Replacements in an antibody Fv against an Actinomycetota N-acetyltransferase

The starting design is an antibody Fv that sits against two helices and a glycine-rich loop of an N-acetyltransferase from Actinomycetota. Every structure and every effect on binding described here is computed, not measured.

Target: MSQQITDNAGQGRYEIREDGALAGFAEYRLDAGSIVFTHTEVDPAFEGKGVGSALARGALDDVRSRDLSVVPQCPFIKAWIDRHPDYQDLLA

Starting design: VH: QVQLVQSGAEVKKPGASVKVSCKGSGYNFTEGDIHWVRQAPGQRLEWIGEIEPRSGDTKYNQKFKGRVTLTVDISASTAYMELSSLRSEDTAVYYCARYDLEPWIFTLDIWGQGTLVTVSS VL: DVVMTQSPLSLPVTPGEPASISCRSSQSLLSSYGYTYLNWYLQKPGQSPQLLIYGASNRASGVPDRFSGSGSGTDFTLKISRVEAEDVGVYYCMQDLYPPYTFGQGTKVEIK

Predicted complex (target, then binder):
Amino acid sequence: MSQQITDNAGQGRYEIREDGALAGFAEYRLDAGSIVFTHTEVDPAFEGKGVGSALARGALDDVRSRDLSVVPQCPFIKAWIDRHPDYQDLLA
Amino acid sequence: QVQLVQSGAEVKKPGASVKVSCKGSGYNFTEGDIHWVRQAPGQRLEWIGEIEPRSGDTKYNQKFKGRVTLTVDISASTAYMELSSLRSEDTAVYYCARYDLEPWIFTLDIWGQGTLVTVSS
Amino acid sequence: DVVMTQSPLSLPVTPGEPASISCRSSQSLLSSYGYTYLNWYLQKPGQSPQLLIYGASNRASGVPDRFSGSGSGTDFTLKISRVEAEDVGVYYCMQDLYPPYTFGQGTKVEIK
């Protein structure tokens, strides 16, 4: 099984694919030096398999590599960061 | 078919230790914290602690700090709870549960079947 | 610790009738980002707890629409619009905002 997380800059969202099928996404907008996460979805067919968590981790790892800070307007991304202390340094 | 399967019932004497296992399947075991909750006969559910599988980071209910140790074996997709210096009031059913962080669910969504631990002399 | 208080503790019901369970927390369960960390579980006889409601009002997958949750802040209600025989068991409210996470005393729902 292959899992792939990509930045779809054209649509302003990180996407997660499982064996090529779109399993979820995290929408964002960019503000000078920051990325603002606004909405996250996981396809119901992929619920309960850790896809949402993998998406958050992969997106935030990419954000760190880009030297951006995070504004989590999305409740899911905020809650995820709250429970993962290693990622709290990304918060503005 | 996400599930958590726990080890079997245990009978222990006061002062002993018990180690309960909790094996996860049907999901990426590293993407959900494992929490432990117990229920003594006729009592409410009581949170013991949690472990984050990737880091091994733990949080404990202060009531149990010093007597409980939570660990994980990622290669076996298994979490463990060890409770030491057992007393009769530790007689309870011990549950593991996954804390799911999906866009719609921020709570303990999948529970193991429970492990009865009986402490008697 | 956040104290969770349920009422009533025992609730005999006739099948087909509505049921209502209240839960009160000693502090607000509303997070700074608008999520309410209040959950409802059903423990059927001889079983582990199963999630019914999360975020105060959202039904978990597979939960019939006769179950609904409401409330905010410190006062919460679980309603069953028409009780069925399979709904017997002990209902718990639970908060998972402030460690240690805490449960209510339970409300035993039974058929009379």

Numbering is sequential along each chain. Antibody residues are marked heavy or light, and all others belong to the target.

In CDR-H3, heavy Leu101, Pro103, Trp104 and Phe106 cover a patch that includes the target's Val42, Phe76, Ala79 and Trp80, while heavy Arg98 and Tyr99 hydrogen-bond to the Gly48 backbone and Arg83, respectively. In CDR-H1, heavy Tyr27 and Asn28 meet the target's Lys49, and heavy Glu31 forms a salt bridge with Arg57. Light Tyr33 rests on Lys78 and Ala79. Each new design is compared with the best so far, called the parent.

What happens with heavy L101W and light Y33K together? The design is predicted to bind about as well as the parent, which stays. Heavy Trp101 keeps leucine's contacts with Trp80 and Arg83 and adds Ser53, Phe76, Ala79 and His84. Light Lys33 loses Ala79 and sits against the similarly charged Lys78, so a gain and a loss may cancel.

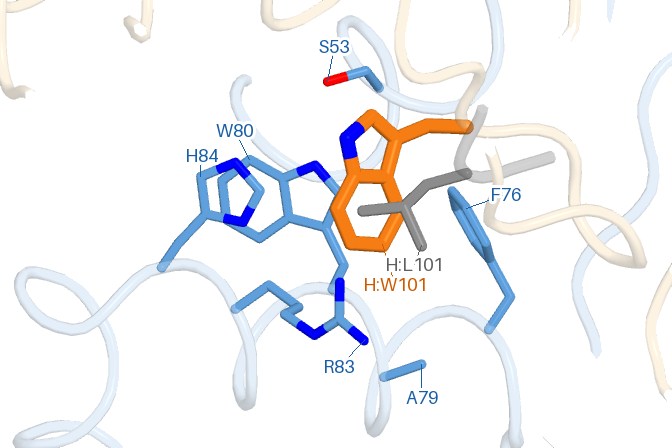
Heavy L101W near Phe76, Trp80, Arg83 and His84, with the old side chain gray, the new one orange and target residues blue. Dashes in these pictures mark polar contacts in a single prediction; the description keeps to bonds found in a majority of the models.

How do heavy W104I and light S31N fare? The calculation disfavors the pair. In the parent, heavy Trp104 lies against Val42, while light Ser31 has no consistent partner. The new complex cannot be placed reliably, so contacts do not reveal which replacement is responsible.

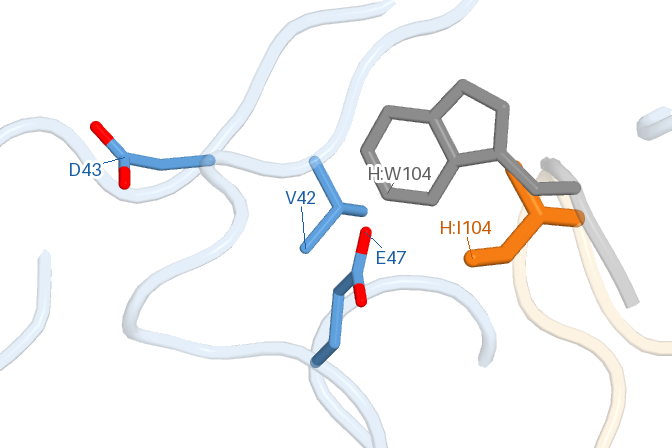
Heavy W104I with target Val42, Asp43 and Glu47.

What comes of heavy N28H with heavy L101F? This design is predicted to bind better and becomes the parent. Heavy His28 retains the backbone hydrogen bond to Lys49 and adds hydrogen bonds to Gln3 and Glu18. Heavy Phe101 still meets Trp80 and Arg83, now reaches His84, and bonds backbone to backbone with Ser53. A polar ring plausibly suits the first site and a nonpolar ring the second, but the credit cannot be divided.

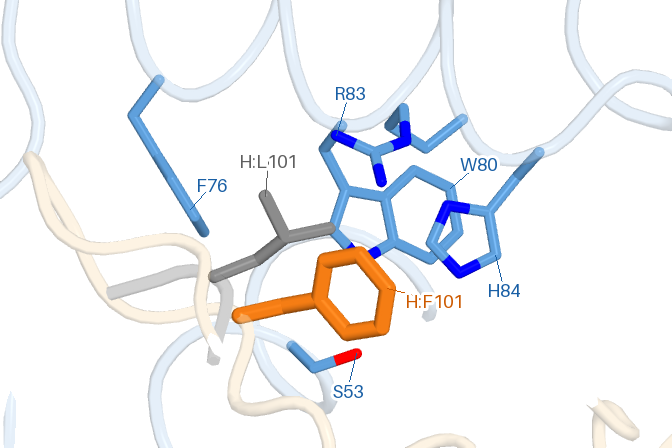
Heavy L101F with target Ser53, Trp80, Arg83 and His84.

Do heavy E31F and heavy R98Y help or hurt? They are expected to hurt greatly, and no dependable arrangement of the complex emerges. Heavy Glu31 bonds to Ser53 and Arg57 in the parent, and heavy Arg98 to the Gly48 backbone. Uncharged aromatic rings probably cannot reproduce these polar links.

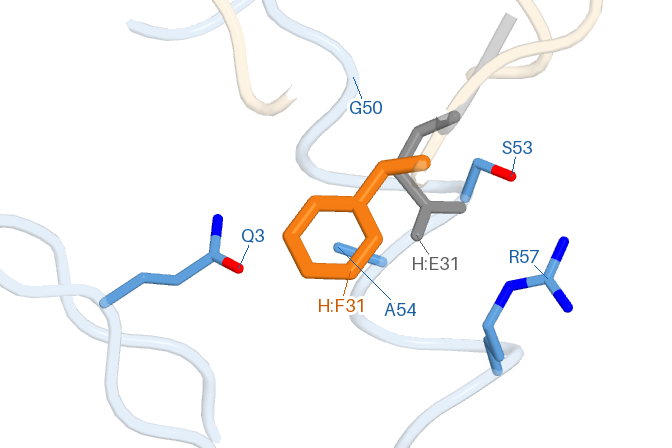
Heavy E31F with target Gly50, Ser53, Ala54 and Arg57.

What about heavy H28N with heavy F106Y? Binding is predicted to be worse. Restoring asparagine gives up the bonds to Gln3 and Glu18. Heavy Tyr106 keeps Phe76 and Ala79 but loses Trp80 and Arg83, perhaps because its hydroxyl fits poorly there. Either loss could matter.

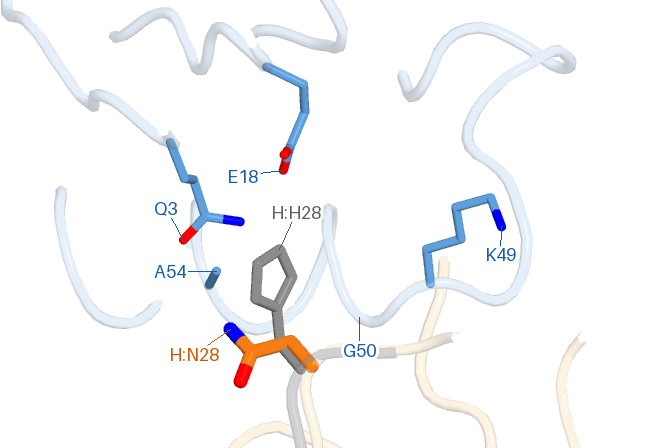
Heavy H28N with target Gln3, Glu18 and Lys49.

How does a design with light Y33T and light D96T compare? It is computed to be unfavorable. Light Tyr33 spans Lys78, Ala79 and Asp82, whereas the short threonine reaches only Lys78. Light position 96 just grazes Arg83 either way. Reduced coverage of the helix may contribute, as may the loss of two heavy-chain hydrogen bonds to Ser53.

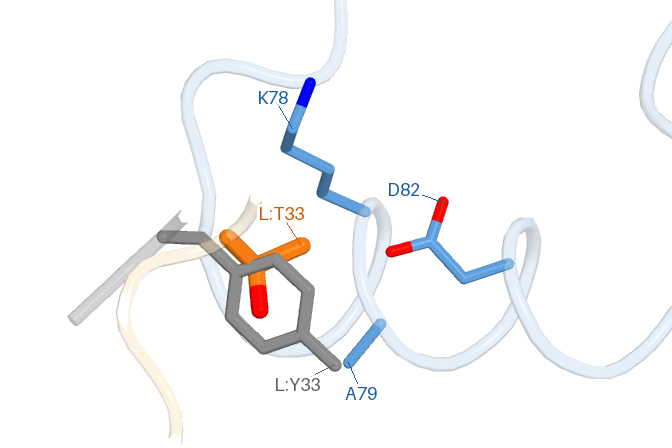
Light Y33T with target Lys78, Ala79 and Asp82.

What follows from heavy E102R and heavy F106I? The design is predicted to bind far worse, and its position on the target is uncertain. In the parent, heavy Glu102 only brushes Gly48, Lys49 and Phe76, while heavy Phe106 nestles among Phe76, Ala79, Trp80 and Arg83. Losing that ring could be costly, and so could a bulky positive side chain near Lys49.

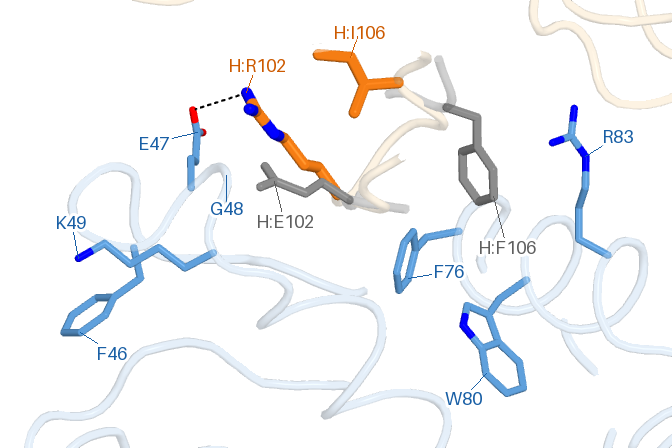
Heavy E102R and F106I with target Gly48, Lys49, Phe76 and Trp80.

What does heavy Y27F do alone? It is computed to be roughly neutral and is not kept. Both rings lie against Lys49, which suggests that the tyrosine hydroxyl adds little.

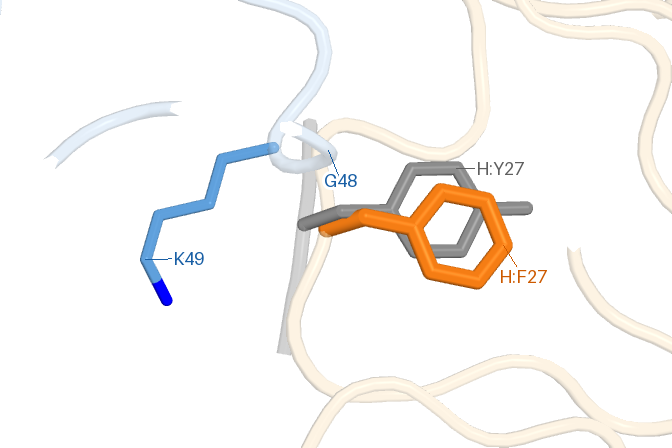
Heavy Y27F with target Gly48 and Lys49.

And heavy D33Y? The calculation favors it, and it is carried forward. Heavy Asp33 has no lasting contact with the target, but tyrosine hydrogen-bonds to the Arg83 backbone and leans on His84. The longer side chain appears to bridge a gap at the end of the helix, offering both a ring and a hydroxyl.

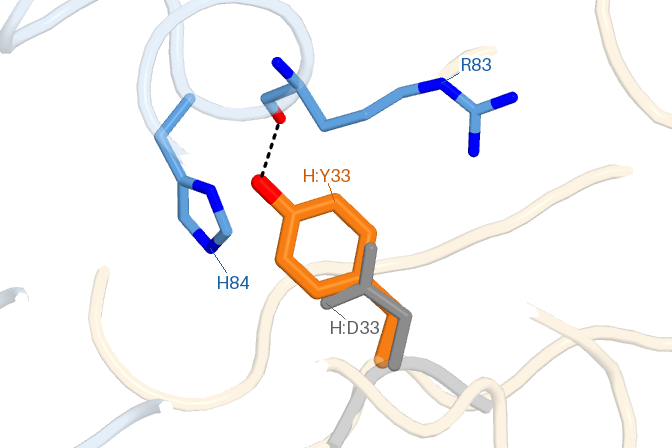
Heavy D33Y with target Arg83 and His84.

What is the effect of heavy W104Y with light Y37L? The pair is expected to help, and both enter the parent. Their own contacts do not explain why: heavy Tyr104 gives up tryptophan's contact with Pro75 without finding a stable partner, and light Leu37 largely withdraws from Arg83. The benefit may come from CDR-L1 settling differently, since light Ser32 gains a backbone hydrogen bond to Lys78 and light Tyr35 now meets Pro75 and Ala79.

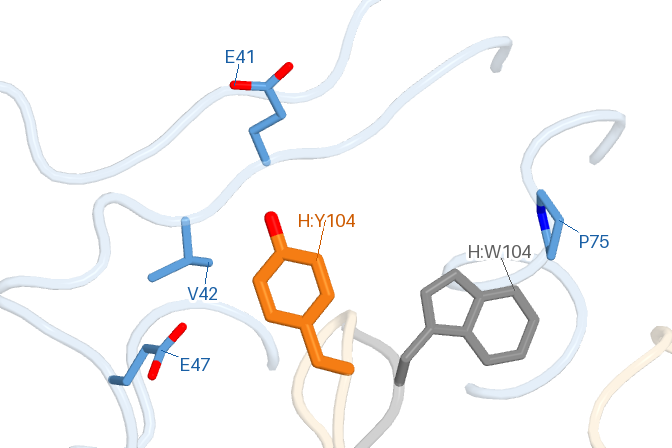
Heavy W104Y with target Val42, Glu47 and Pro75.

How does heavy E102G turn out? It is computed to be favorable and is retained. Glycine surrenders the hydrogen bonds that glutamate makes in this parent to the backbone of Gly50, Val51 and Gly52. In exchange, heavy Tyr104 bonds to the Val42 backbone and lies against Val42 and Glu47. Glycine may let the loop bend into place, or spare it the cost of burying a charge.

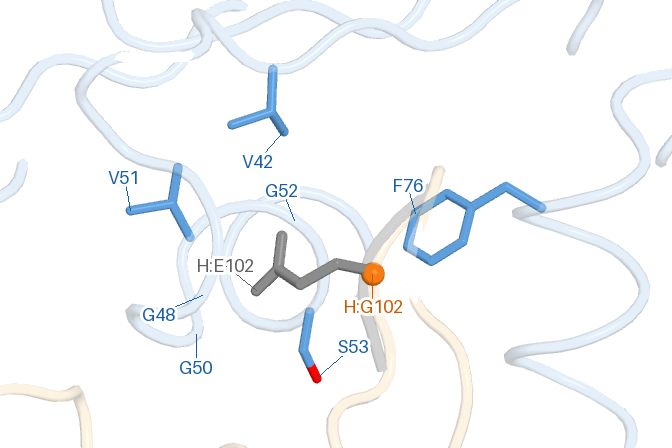
Heavy E102G with target Val42, Gly50, Val51 and Gly52.

What if heavy F101P is combined with heavy G102I? The calculation strongly disfavors this design. Proline loses phenylalanine's hold on Arg83 and His84. Heavy Ile102 touches Glu47, while heavy Tyr104 loses both Val42 and Glu47. Two conformationally restricted residues probably reshape the loop, besides removing a ring.

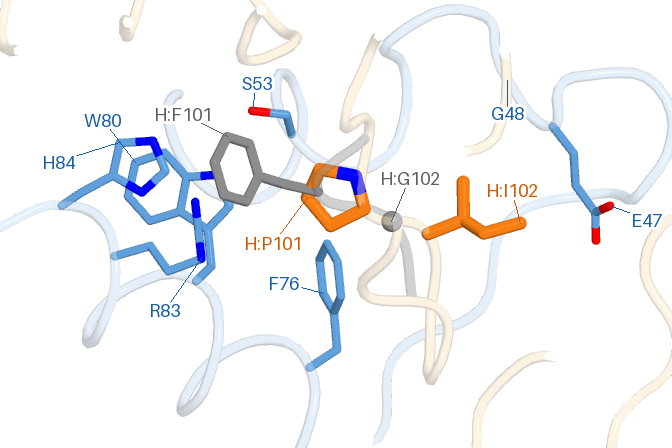
Heavy F101P and G102I with target Glu47, Trp80, Arg83 and His84.

Where do heavy R98L and light L37V lead? The design is predicted to bind much worse. Leucine's side chain cannot make arginine's hydrogen bond to the Gly48 backbone, and light Val37 loses an already faint contact with Arg83. Heavy Tyr104 also leaves Val42. A new salt bridge from heavy Glu50 to Arg83 apparently does not compensate.

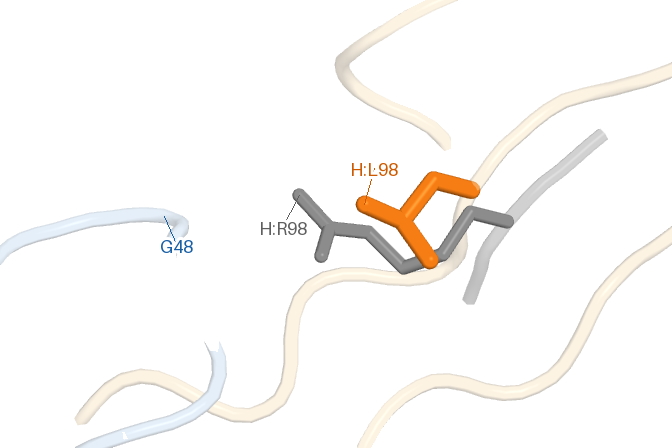
Heavy R98L with target Gly48.

How do heavy E52Y and light S32D affect the design? They are expected to hurt considerably. Heavy Tyr52 makes fuller contact with His84 than glutamate does, but light Asp32, replacing a serine that skims Lys78, brings a negative charge close to Asp82. Repulsion is a plausible cause, though it is not isolated, and heavy Phe106 also loses Trp80 and Arg83.

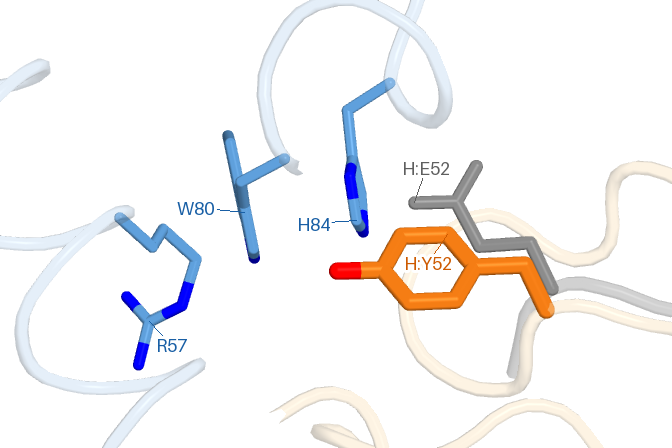
Heavy E52Y with target Arg57, Trp80 and His84.

What does heavy E31H do by itself? It is computed to be highly unfavorable. Histidine stays against Ser53 and Ala54 and keeps the backbone hydrogen bond, but loses the side-chain bond to Ser53 and the salt bridge with Arg57. This points to the carboxylate as the useful feature.

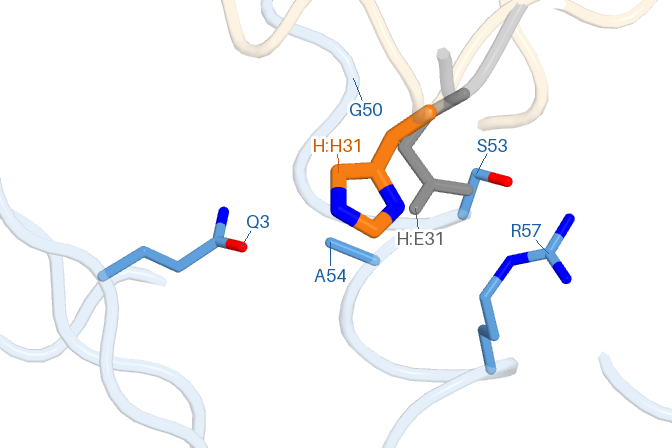
Heavy E31H with target Ser53, Ala54 and Arg57.

What results from heavy F101P with light Y35V? Much worse binding is predicted. Heavy Pro101 contacts Gly50 and Ser53 instead of Arg83 and His84, and light Val35 no longer reaches Pro75 or Ala79. Each replacement takes a ring off the same target helix, so both may contribute.

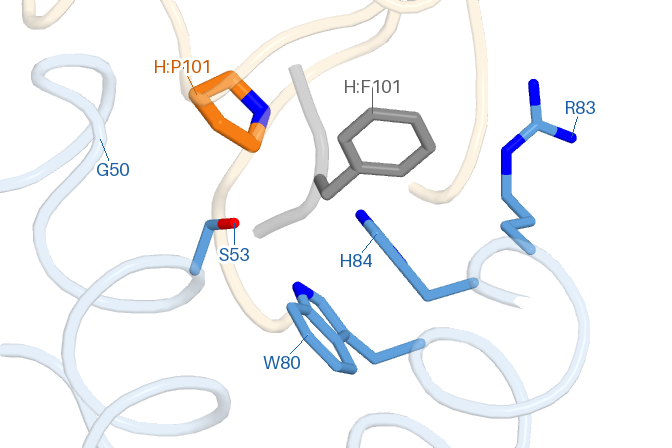
Heavy F101P with target Gly50, Ser53, Arg83 and His84.

Does light Y33R help or hurt? It is expected to hurt substantially, even though arginine gains a salt bridge with Asp82 and a backbone hydrogen bond to Lys78. Tyrosine's contact with Ala79 disappears, and light Tyr35 loses Pro75. Ring packing seems to be worth more here than an exposed charge pair.

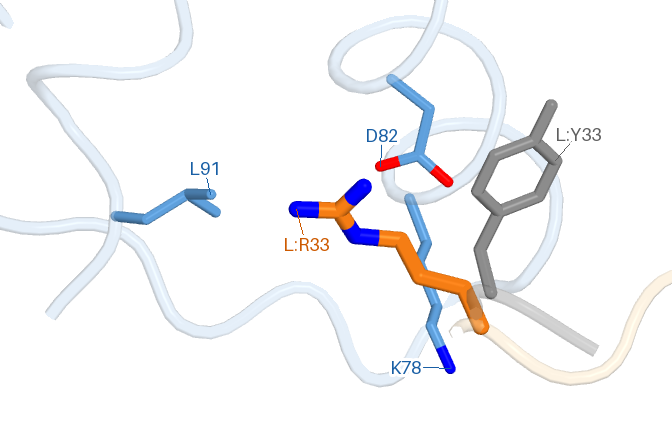
Light Y33R with target Lys78, Asp82 and Leu91, the old binder overlaid on the new pose.

How does heavy E31Y compare with the parent? It is strongly disfavored by the calculation. Tyrosine lies against Ala54 and Arg57 but makes neither the salt bridge nor the bonds to Ser53. Heavy His28 also loses its hydrogen bonds, suggesting that the glutamate helps position CDR-H1 as a whole.

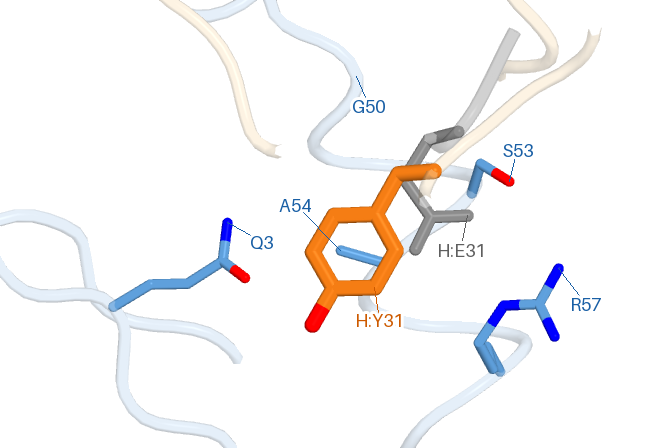
Heavy E31Y with target Gln3, Ser53, Ala54 and Arg57.

The best design overall carries heavy N28H, D33Y, L101F, E102G and W104Y with light Y37L. It is predicted to bind far better than the starting design, and its interface is modelled with confidence.

Final design: VH: QVQLVQSGAEVKKPGASVKVSCKGSGYHFTEGYIHWVRQAPGQRLEWIGEIEPRSGDTKYNQKFKGRVTLTVDISASTAYMELSSLRSEDTAVYYCARYDFGPYIFTLDIWGQGTLVTVSS VL: DVVMTQSPLSLPVTPGEPASISCRSSQSLLSSYGYTLLNWYLQKPGQSPQLLIYGASNRASGVPDRFSGSGSGTDFTLKISRVEAEDVGVYYCMQDLYPPYTFGQGTKVEIK

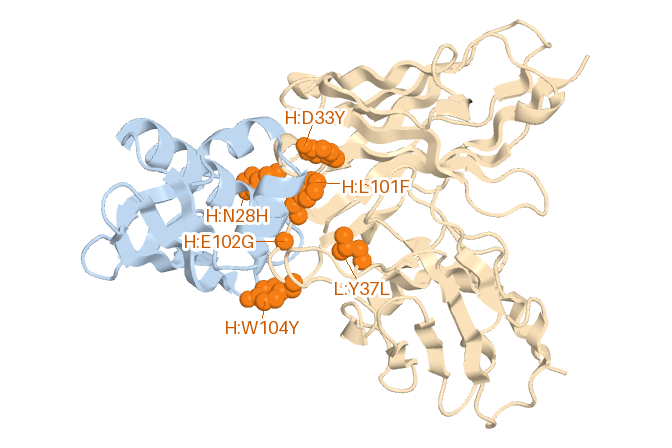
The final complex, with the target pale blue, the binder pale orange and side chains that differ from the start as orange spheres.

Against this target, the predictions favor aromatic coverage of the stretch from Pro75 to His84, supplied by heavy Tyr33, Phe101 and Phe106 and light Tyr33 and Tyr35. Elsewhere they favor specific polar partners: heavy Glu31 for Ser53 and Arg57 and, on the evidence of paired replacements only, heavy Arg98 for the Gly48 backbone and heavy His28 for Gln3 and Glu18. Glycine is preferred at heavy 102, apparently letting heavy Tyr104 reach Val42, while heavy 27 accepts tyrosine or phenylalanine.

The predictions argue most directly against a ring in place of heavy Glu31 and against arginine at light 33. Paired replacements also caution against stiffening heavy 101 and 102, trading the helix-facing rings for smaller side chains, and placing a negative charge beside the target's Asp82.